Tuning a minibinder against a TnsA endonuclease domain

The target is a TnsA endonuclease N-terminal domain-containing protein from Polyangiaceae: MTAERWWRDEETGDLEIDVSAVSEPWRFDDEEHGIKHWKKVDFVFHWPETKELWLVEIKDPDNPYVQGDPARSIEDFKQKKLIHESLAPKAKDTFLHLLLDDALPAGTSITYIVLFACDALPPAKRAKYYRTAADELRRALGLPGPRGRSWVKADLYIKDCLILSLHEWNQEFGDRVKARRLSTV

Starting binder: MSKKDKENEEFIEEVEEILDKLLKKKGLSEDFVLKILSWHFDVDDGQDEIVQKIVKRRFDDSDDDDDDD

In silico complex, binder last:
């Protein structure tokens, strides 16, 4: 087993992702030059050996070190502003950047995964908010529903997108790409 | 030149720049290129028409044997 290697999206972040099993992890949110106003995801994780590429974004309104108004991020999520004004543009611009830079080998399967840590949502409605947001993100990316046309989505574009809580992230990916909250370790 | 004409000229220039890079790649269909540009620029109806004309012209031209290489 390789040693654990924990990455945060920023110095004040409270969520970390163990990238030790990622073949080519990349902190994509580097300083930009040459491409004005393009949005970027936090990370790009690439496994050339299996032709898998993840676009990864962390949104953490549960971060205990943020003294501002976490309710704004929560409200933007409920009203789908987060989807259309942040999450979708970041994925679209990152994809185009990778395509133009020849950073997408032929046959690469691209998935957009958003870690949205928001246990502050009412428990009774939480699953519905996450499902609704994921459906809206699919529409914003121009993805068909689960029954979409394979020739469009399969060849060179984002194949699927997920919006996951921390628990769901670890349930789905914890054997491979674990995430953790620093303030609870 | 009007403000709208300058805005359209800048838009066309940006589209052409990205399109030049996209056309260097093999296997991209006209429909895929249109979709990428429309999403990236979040085009309105007038811009969509401009993009369609530019892309169609460039794909039609790329089918001809104009290069000396």
């Amino acid at each position: 087993m390789t040693a654990e290697r924990w990455w945060r999206d920023e110095e004040t972040g409270d969520l970390e992702i163990d990238v030790s099993a990622v073949s080519e992890p990349w902190r994509f949110d580097d300083e930009e030059h040459g491409i004005k106003h393009w949005k970027k995801v936090d990370f790009v994780f690439h496994w050339p050996e299996t032709k898998e590429l993840w676009l990864v974004e962390i949104k953490d309104p549960d971060n205990p070190y943020v003294q501002g108004d976490p309710a704004r991020s929560i409200e933007d999520f409920k009203q789908k502003k987060l989807i259309h004004e942040s999450l979708a543009p970041k994925a679209k611009d990152t994809f185009l950047h990778l395509l133009l830079d020849d950073a997408l080998p032929a046959g690469t399967s691209i998935t957009y995964i958003v870690l949205f840590a928001c246990d502050a949502l009412p428990p009774a409605k939480r699953a519905k908010y996450y499902r609704t947001a994921a459906d809206e993100l699919r529409r914003a990316l121009g993805l068909p529903g689960p029954r979409g046309r394979s020739w469009v989505k399969a060849d060179l574009y984002i194949k699927d997108c997920l919006i996951l809580s921390l628990h769901e992230w670890n349930q789905e990916f914890g054997d491979r790409v674990k995430a953790r909250r620093l303030s609870t370790v | 030149m009007s403000k709208k004409d300058k805005e359209n000229e800048e838009f066309i220039e940006e589209v052409e720049e990205i399109l030049d890079k996209l056309l260097k790649k093999k296997g991209l269909s006209e429909d895929f290129v249109l979709k990428i540009l429309s999403w990236h620029f979040d085009v309105d109806d007038g811009q969509d028409e401009i993009v369609q004309k530019i892309v169609k012209r460039r794909f039609d031209d790329s089918d001809d044997d104009d290069d000396d290489d």

All structures and binding outcomes here come from computational prediction, not from measurement.

Step 1. The binder gets Ile18→Ala and Lys35→His. Ile18 grazes target Trp38, Leu96 and Leu100, while Lys35 has no stable contact. Should these mutations be adopted, the target is predicted to be held more weakly. The variant has no reliable placement; perhaps alanine gives up useful hydrophobic bulk.

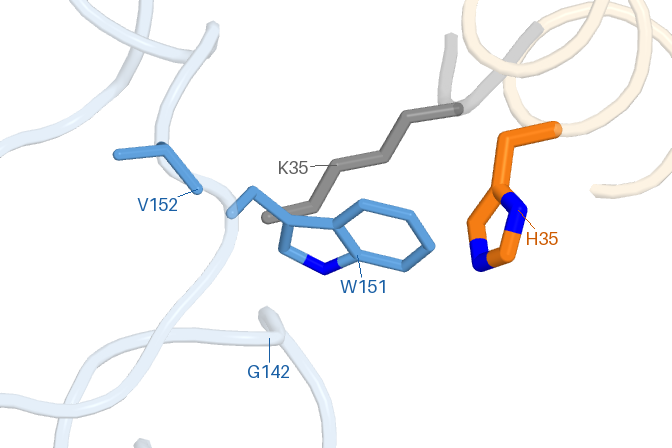
Lys35→His near target Gly142, Trp151 and Val152, with the old side chain gray, the new one orange and target residues blue. Only one of the repeated predictions is pictured each time, with dashes for its possible hydrogen bonds; the text follows the consensus of the predictions, so the two can differ.

Step 2. Lys35→His now comes with Leu22→Phe, whose leucine rests on target Leu96 and Leu100. Predicted binding: about level with the current lead, still the starting design. Phe22 adds target Leu99 and His35 meets target Trp151, but these extra contacts bring no clear gain, so neither mutation is kept.

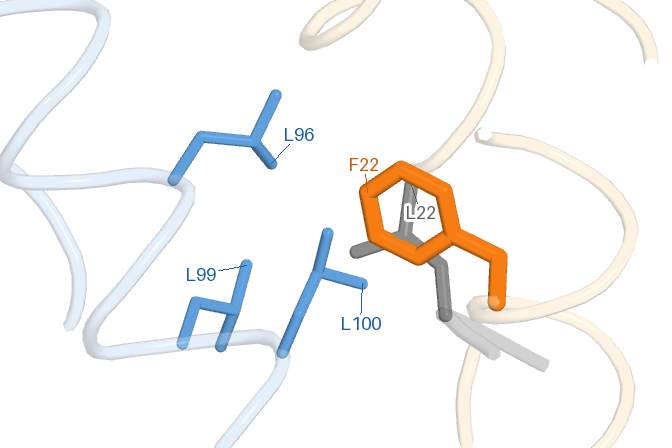
Leu22→Phe beside target Leu96, Leu99 and Leu100.

Step 3. Leu22→Phe is paired with Trp39→Arg, replacing a second-helix ring that lies against target Lys92 and Tyr157. With these, the modelled binder holds the target less firmly. Its position is uncertain. Phe22 was tolerated in step 2, so I suspect the arginine, which puts positive charge near target Lys92.

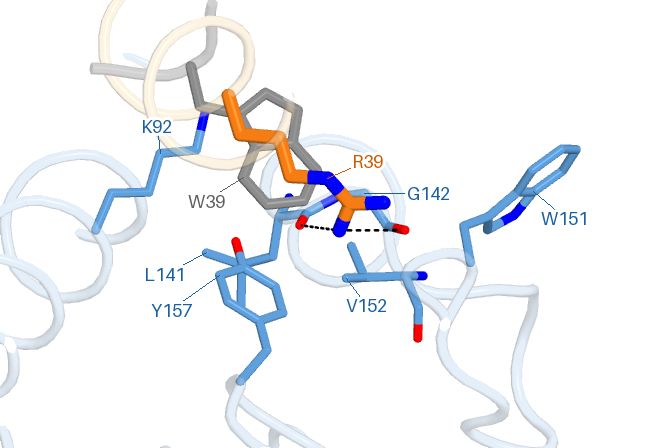
Trp39→Arg among target Lys92, Leu141 and Tyr157.

Step 4. Next are Leu22→Asn, at the contact with target Leu96 and Leu100, and Lys35→Met, at a residue with no regular partner. Should both go in, a weaker hold is expected. No dependable pose emerges; polar asparagine is probably a poor match for two leucines.

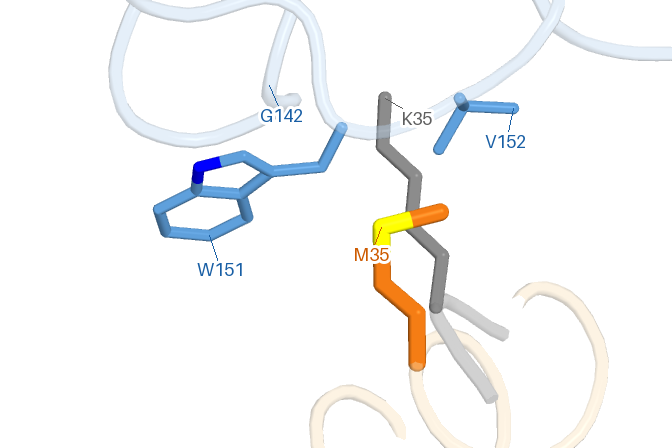
Lys35→Met near target Gly142, Trp151 and Val152.

Step 5. Lys35→Leu changes that same unengaged residue, and Trp39→Tyr changes the ring against target Lys92 and Tyr157. Computed binding: roughly flat, so the current lead stays. Another aromatic may be acceptable at 39, though the pose is too uncertain to say what it touches.

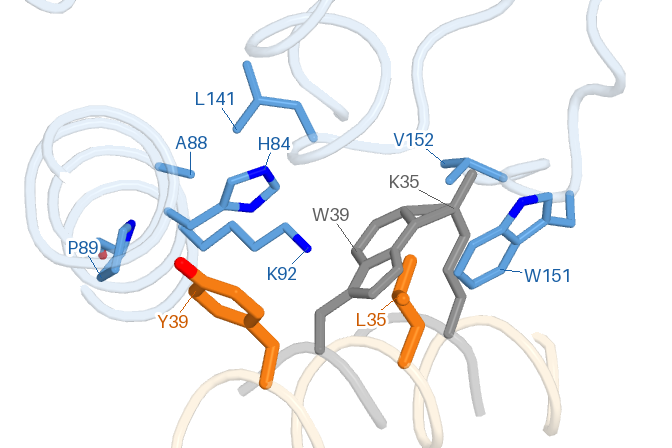
Trp39→Tyr and Lys35→Leu, with target Lys92, Leu141 and Trp151.

Step 6. Leu22→Phe returns with Phe32→Leu. The binder's Leu22 touches target Leu96 and Leu100, and its Phe32 touches target Phe95 and Tyr157. With this pair, the predicted grip loosens. There is no trustworthy pose, but step 2 points toward the loss of the ring at 32.

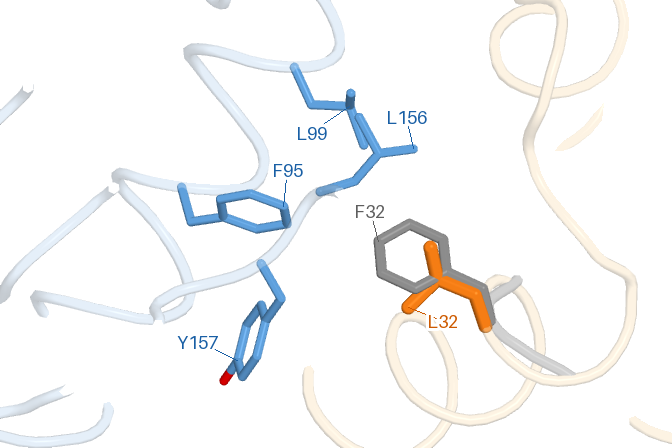
Phe32→Leu, overlaid on the earlier pose, with target Phe95, Leu99 and Tyr157.

Step 7. Leu22→Trp and Ile36→His alter two binder residues that share target Leu96, with Leu22 also reaching Leu100. Should they be adopted, the target is predicted to be bound less tightly. The placement is unresolved, and either tryptophan's bulk or histidine's polarity could be responsible.

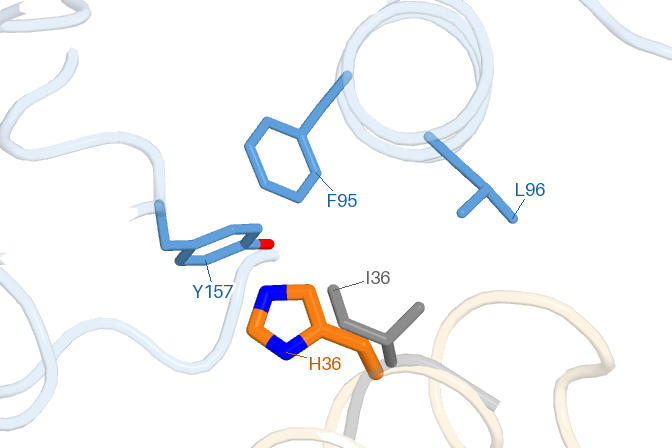
Ile36→His, overlaid on the earlier pose, with target Phe95, Leu96 and Tyr157.

Step 8. Ile36→Phe and Trp39→Gln change the second helix where it meets target Leu96 (through Ile36) and Lys92 and Tyr157 (through Trp39). Predicted binding: down against the current lead. Without a settled pose, crowding at 36 and the missing ring at 39 are both plausible causes.

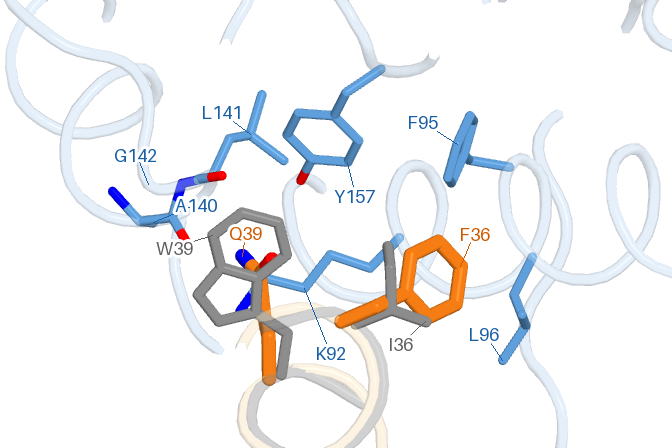
Trp39→Gln and Ile36→Phe, overlaid on the earlier pose, with target Lys92, Leu96 and Tyr157.

Step 9. The binder takes Phe32→Asn and His40→Asn. Phe32 sits against target Phe95 and Tyr157; His40 touches target Trp38 and Leu96 and hydrogen-bonds to Asp93. With both asparagines, the computed hold is less firm. The binder cannot be placed reliably, possibly because two small amides cover less surface than two rings.

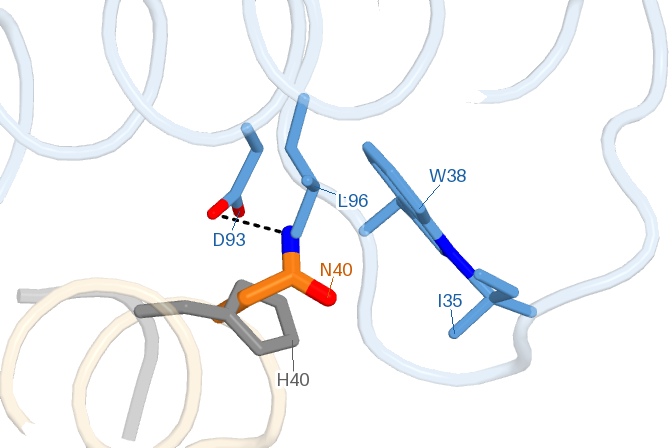
His40→Asn beside target Trp38, Asp93 and Leu96.

Step 10. Ile18→Thr and Leu28→Lys change two light contacts: Ile18 brushes target Trp38, Leu96 and Leu100, and Leu28, in the loop, brushes target Leu156. Should these be adopted, expect weaker binding. The pose is doubtful, but as in step 1, even marginal hydrophobic contacts may matter.

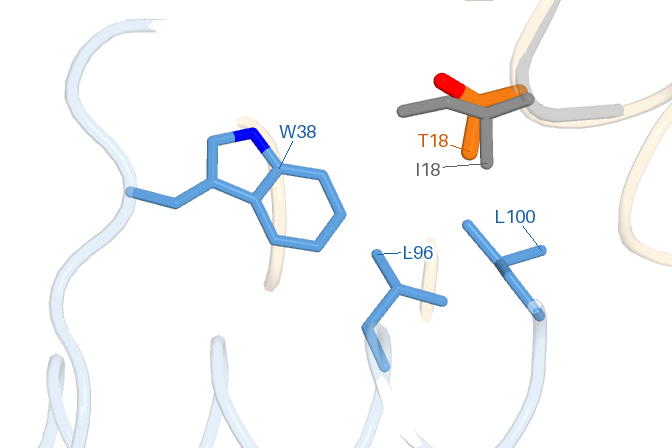
Ile18→Thr, overlaid on the earlier pose, with target Trp38, Leu96 and Leu100.

Step 11. Ile36→Phe and Trp39→Phe revisit the binder's contacts with target Leu96 and with Lys92 and Tyr157, respectively. Modelled binding: lower than the current lead. No clear pose results. Since tyrosine at 39 was tolerated in step 5, Phe36 is a reasonable suspect, though it is never tested alone.

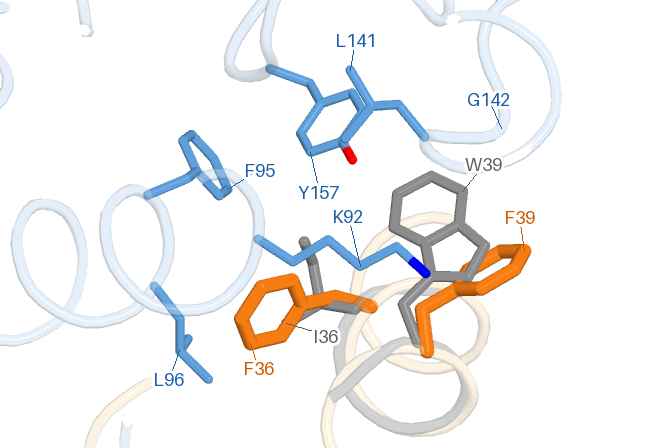
Trp39→Phe and Ile36→Phe, overlaid on the earlier pose, with target Lys92, Phe95 and Leu96.

Step 12. His40→Tyr replaces the residue touching target Trp38, Asp93 and Leu96, and Asp48→Tyr replaces a third-helix residue with no stable contact. With these, the binder is predicted to hold the target far more firmly, and this becomes the current lead. Tyr40 keeps the Asp93 hydrogen bond and lies against target Lys92, Asp93 and Leu96. The binder shifts, so Trp39 gains target Phe95 and hydrogen bonds to Lys92 and the Leu141 backbone, while Phe32 leaves target Phe95 and Ile36 leaves target Leu96. Tyr48 finds no lasting partner, which suggests that Tyr40, a larger ring that can still hydrogen-bond, drives the gain, though the two are not separated.

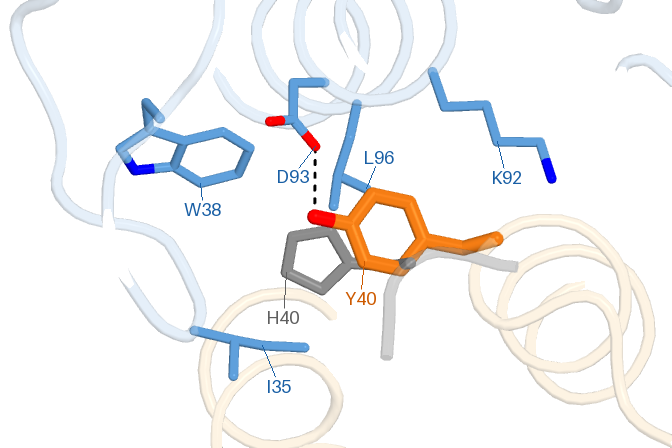
His40→Tyr among target Trp38, Lys92, Asp93 and Leu96.

Step 13. On this new background come Lys21→Ser and Phe41→Ile. Lys21 leans on target Leu100; Phe41 has no consistent target contact. Should both be adopted, the predicted hold becomes far weaker. No credible pose remains. Serine may be too short to reach Leu100, or Phe41 may support the binder's own fold.

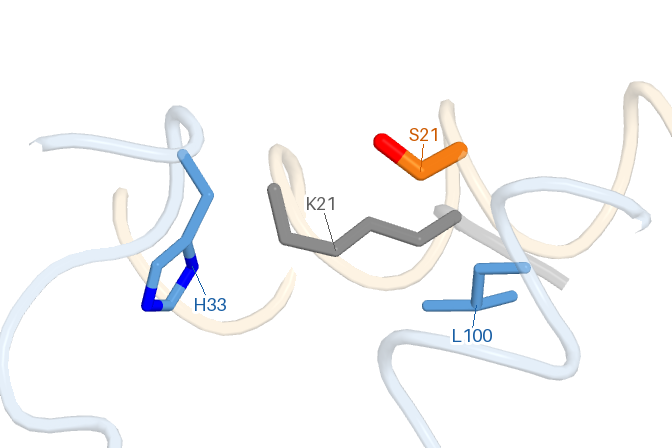
Lys21→Ser near target His33 and Leu100.

Step 14. Leu22→Met changes a residue now touching only target Leu100, and Phe41→Pro changes one with no regular partner. Predicted binding: sharply down. The placement is unreliable. Proline lacks a backbone NH and may distort the helix right beside the binder's Trp39 and Tyr40.

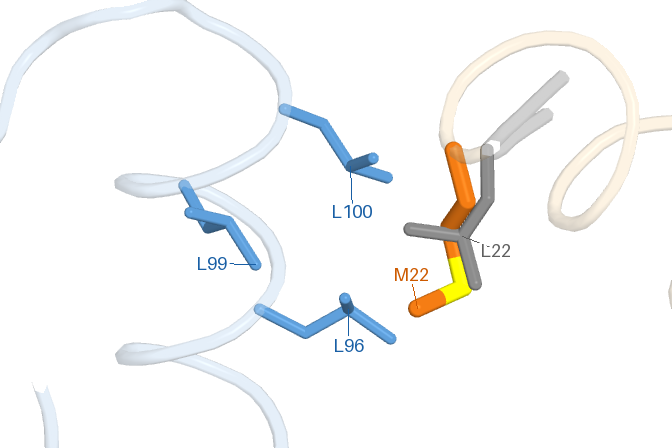
Leu22→Met beside target Leu96, Leu99 and Leu100.

Step 15. Lys21→Leu alters the first-helix contact with target Leu100, and Leu28→Phe alters a loop residue that now has no stable contact. With these, the modelled binder holds the target more firmly, and both join the current lead. Leu21 nestles against target Ile35, Trp38 and Leu100, and Phe28 reaches target Leu99. The binder's Lys25 moves its hydrogen bond from the target's Leu99 backbone to that of Leu100, and its Ile18 lets go of target Ile35. Both new side chains cover nonpolar surface, so either or both could explain the gain.

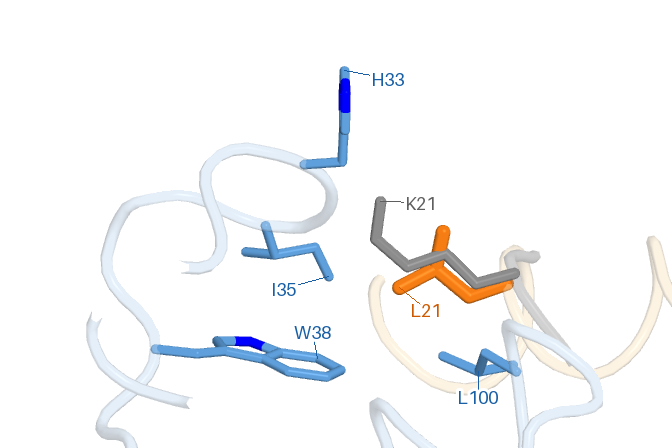
Lys21→Leu among target Ile35, Trp38 and Leu100.

Step 16. Phe28→Tyr changes the ring on target Leu99, and Ile36→Ser changes a residue now resting on target Phe95 and Tyr157. Should these go in, the target is expected to be held far more weakly. Tyr28 hydrogen-bonds to the Leu99 backbone, but Ser36 only skims Tyr157, and the shifted binder loses the contact between its Leu21 and target Trp38. One hydrogen bond probably cannot repay the lost hydrophobic packing.

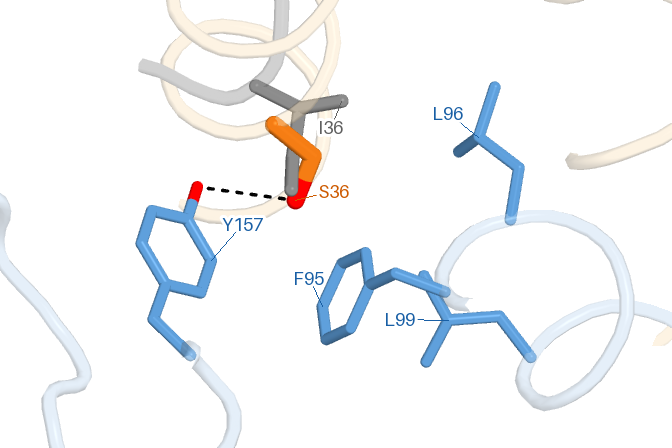
Ile36→Ser beside target Phe95, Leu96 and Tyr157.

Step 17. The mutations are Leu21→Met and Trp39→Gln. Leu21 touches target Ile35, Trp38 and Leu100; Trp39 touches target Lys92, Phe95, Leu141 and Tyr157. Computed binding: down against the current lead. Met21 keeps the same partners, while the binder shifts and Gln39 hydrogen-bonds to the target backbone at Gly142, Val152 and Ala154. Gln39 retains Tyr157 but leaves Lys92 and Phe95, so the new polar contacts seem a poor trade for the indole.

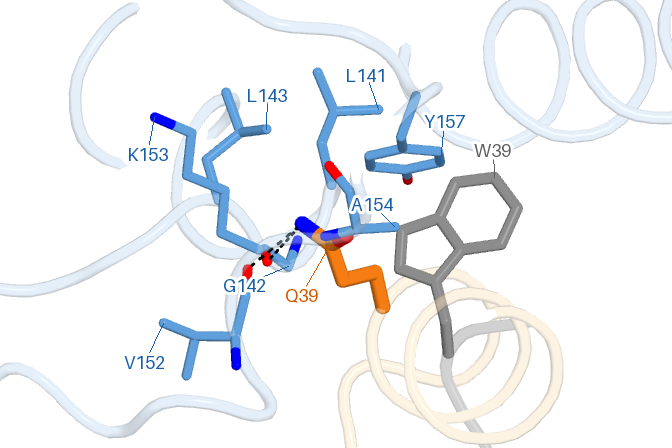
Trp39→Gln near target Gly142, Val152, Ala154 and Tyr157.

Step 18. Ile18→Phe replaces a residue now resting on target Trp38 and Leu96, and Trp39→Asp replaces the ring among target Lys92, Phe95 and Tyr157. With these, the predicted grip is far looser. No convincing pose appears. A short, charged aspartate likely suits this largely nonpolar site badly, though Phe18 may contribute.

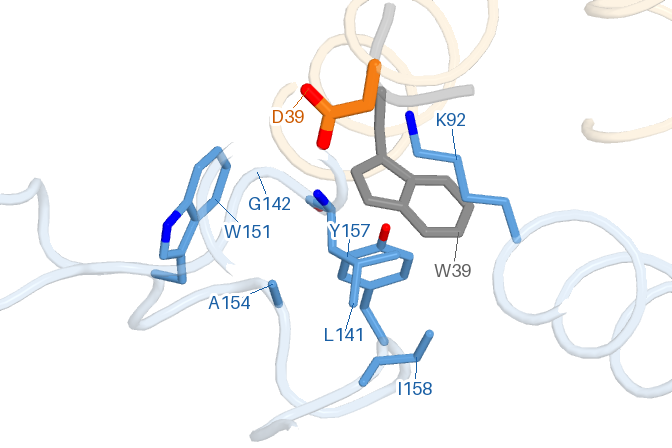
Trp39→Asp among target Lys92, Leu141 and Tyr157.

The best design overall is the one from step 15, carrying Lys21→Leu, Leu28→Phe, His40→Tyr and Asp48→Tyr. It is predicted to bind far better than the start, with a confidently modelled interface.

Final binder: MSKKDKENEEFIEEVEEILDLLLKKKGFSEDFVLKILSWYFDVDDGQYEIVQKIVKRRFDDSDDDDDDD

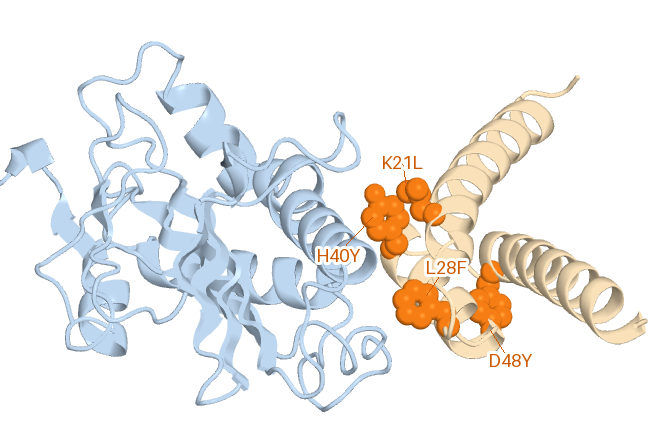
The final complex, with the target pale blue, the binder pale orange and side chains that differ from the start as orange spheres.

So what does this target want? The predictions favor hydrophobic coverage of the target helix from Lys92 to Leu100 and its neighboring loops. On the binder's second helix, that means tyrosine at 40 for target Lys92, Asp93 and Leu96, and a large aromatic at 39, preferably tryptophan, for target Lys92, Phe95 and Tyr157. Ile36 and Phe32 extend the packing across target Phe95, Leu99 and Tyr157.

On the first helix and loop, they favor aliphatic side chains at 18 and 21 around target Trp38, phenylalanine at 28 against target Leu99, and lysine at 25 for a salt bridge to target Asp102. Binder position 35 looks comparatively permissive.

They argue against small or polar replacements at the hydrophobic contacts, glutamine or charged residues at 39, a larger ring at 36, and replacing Phe41, although every mutation came paired with another, so each individual preference is an inference.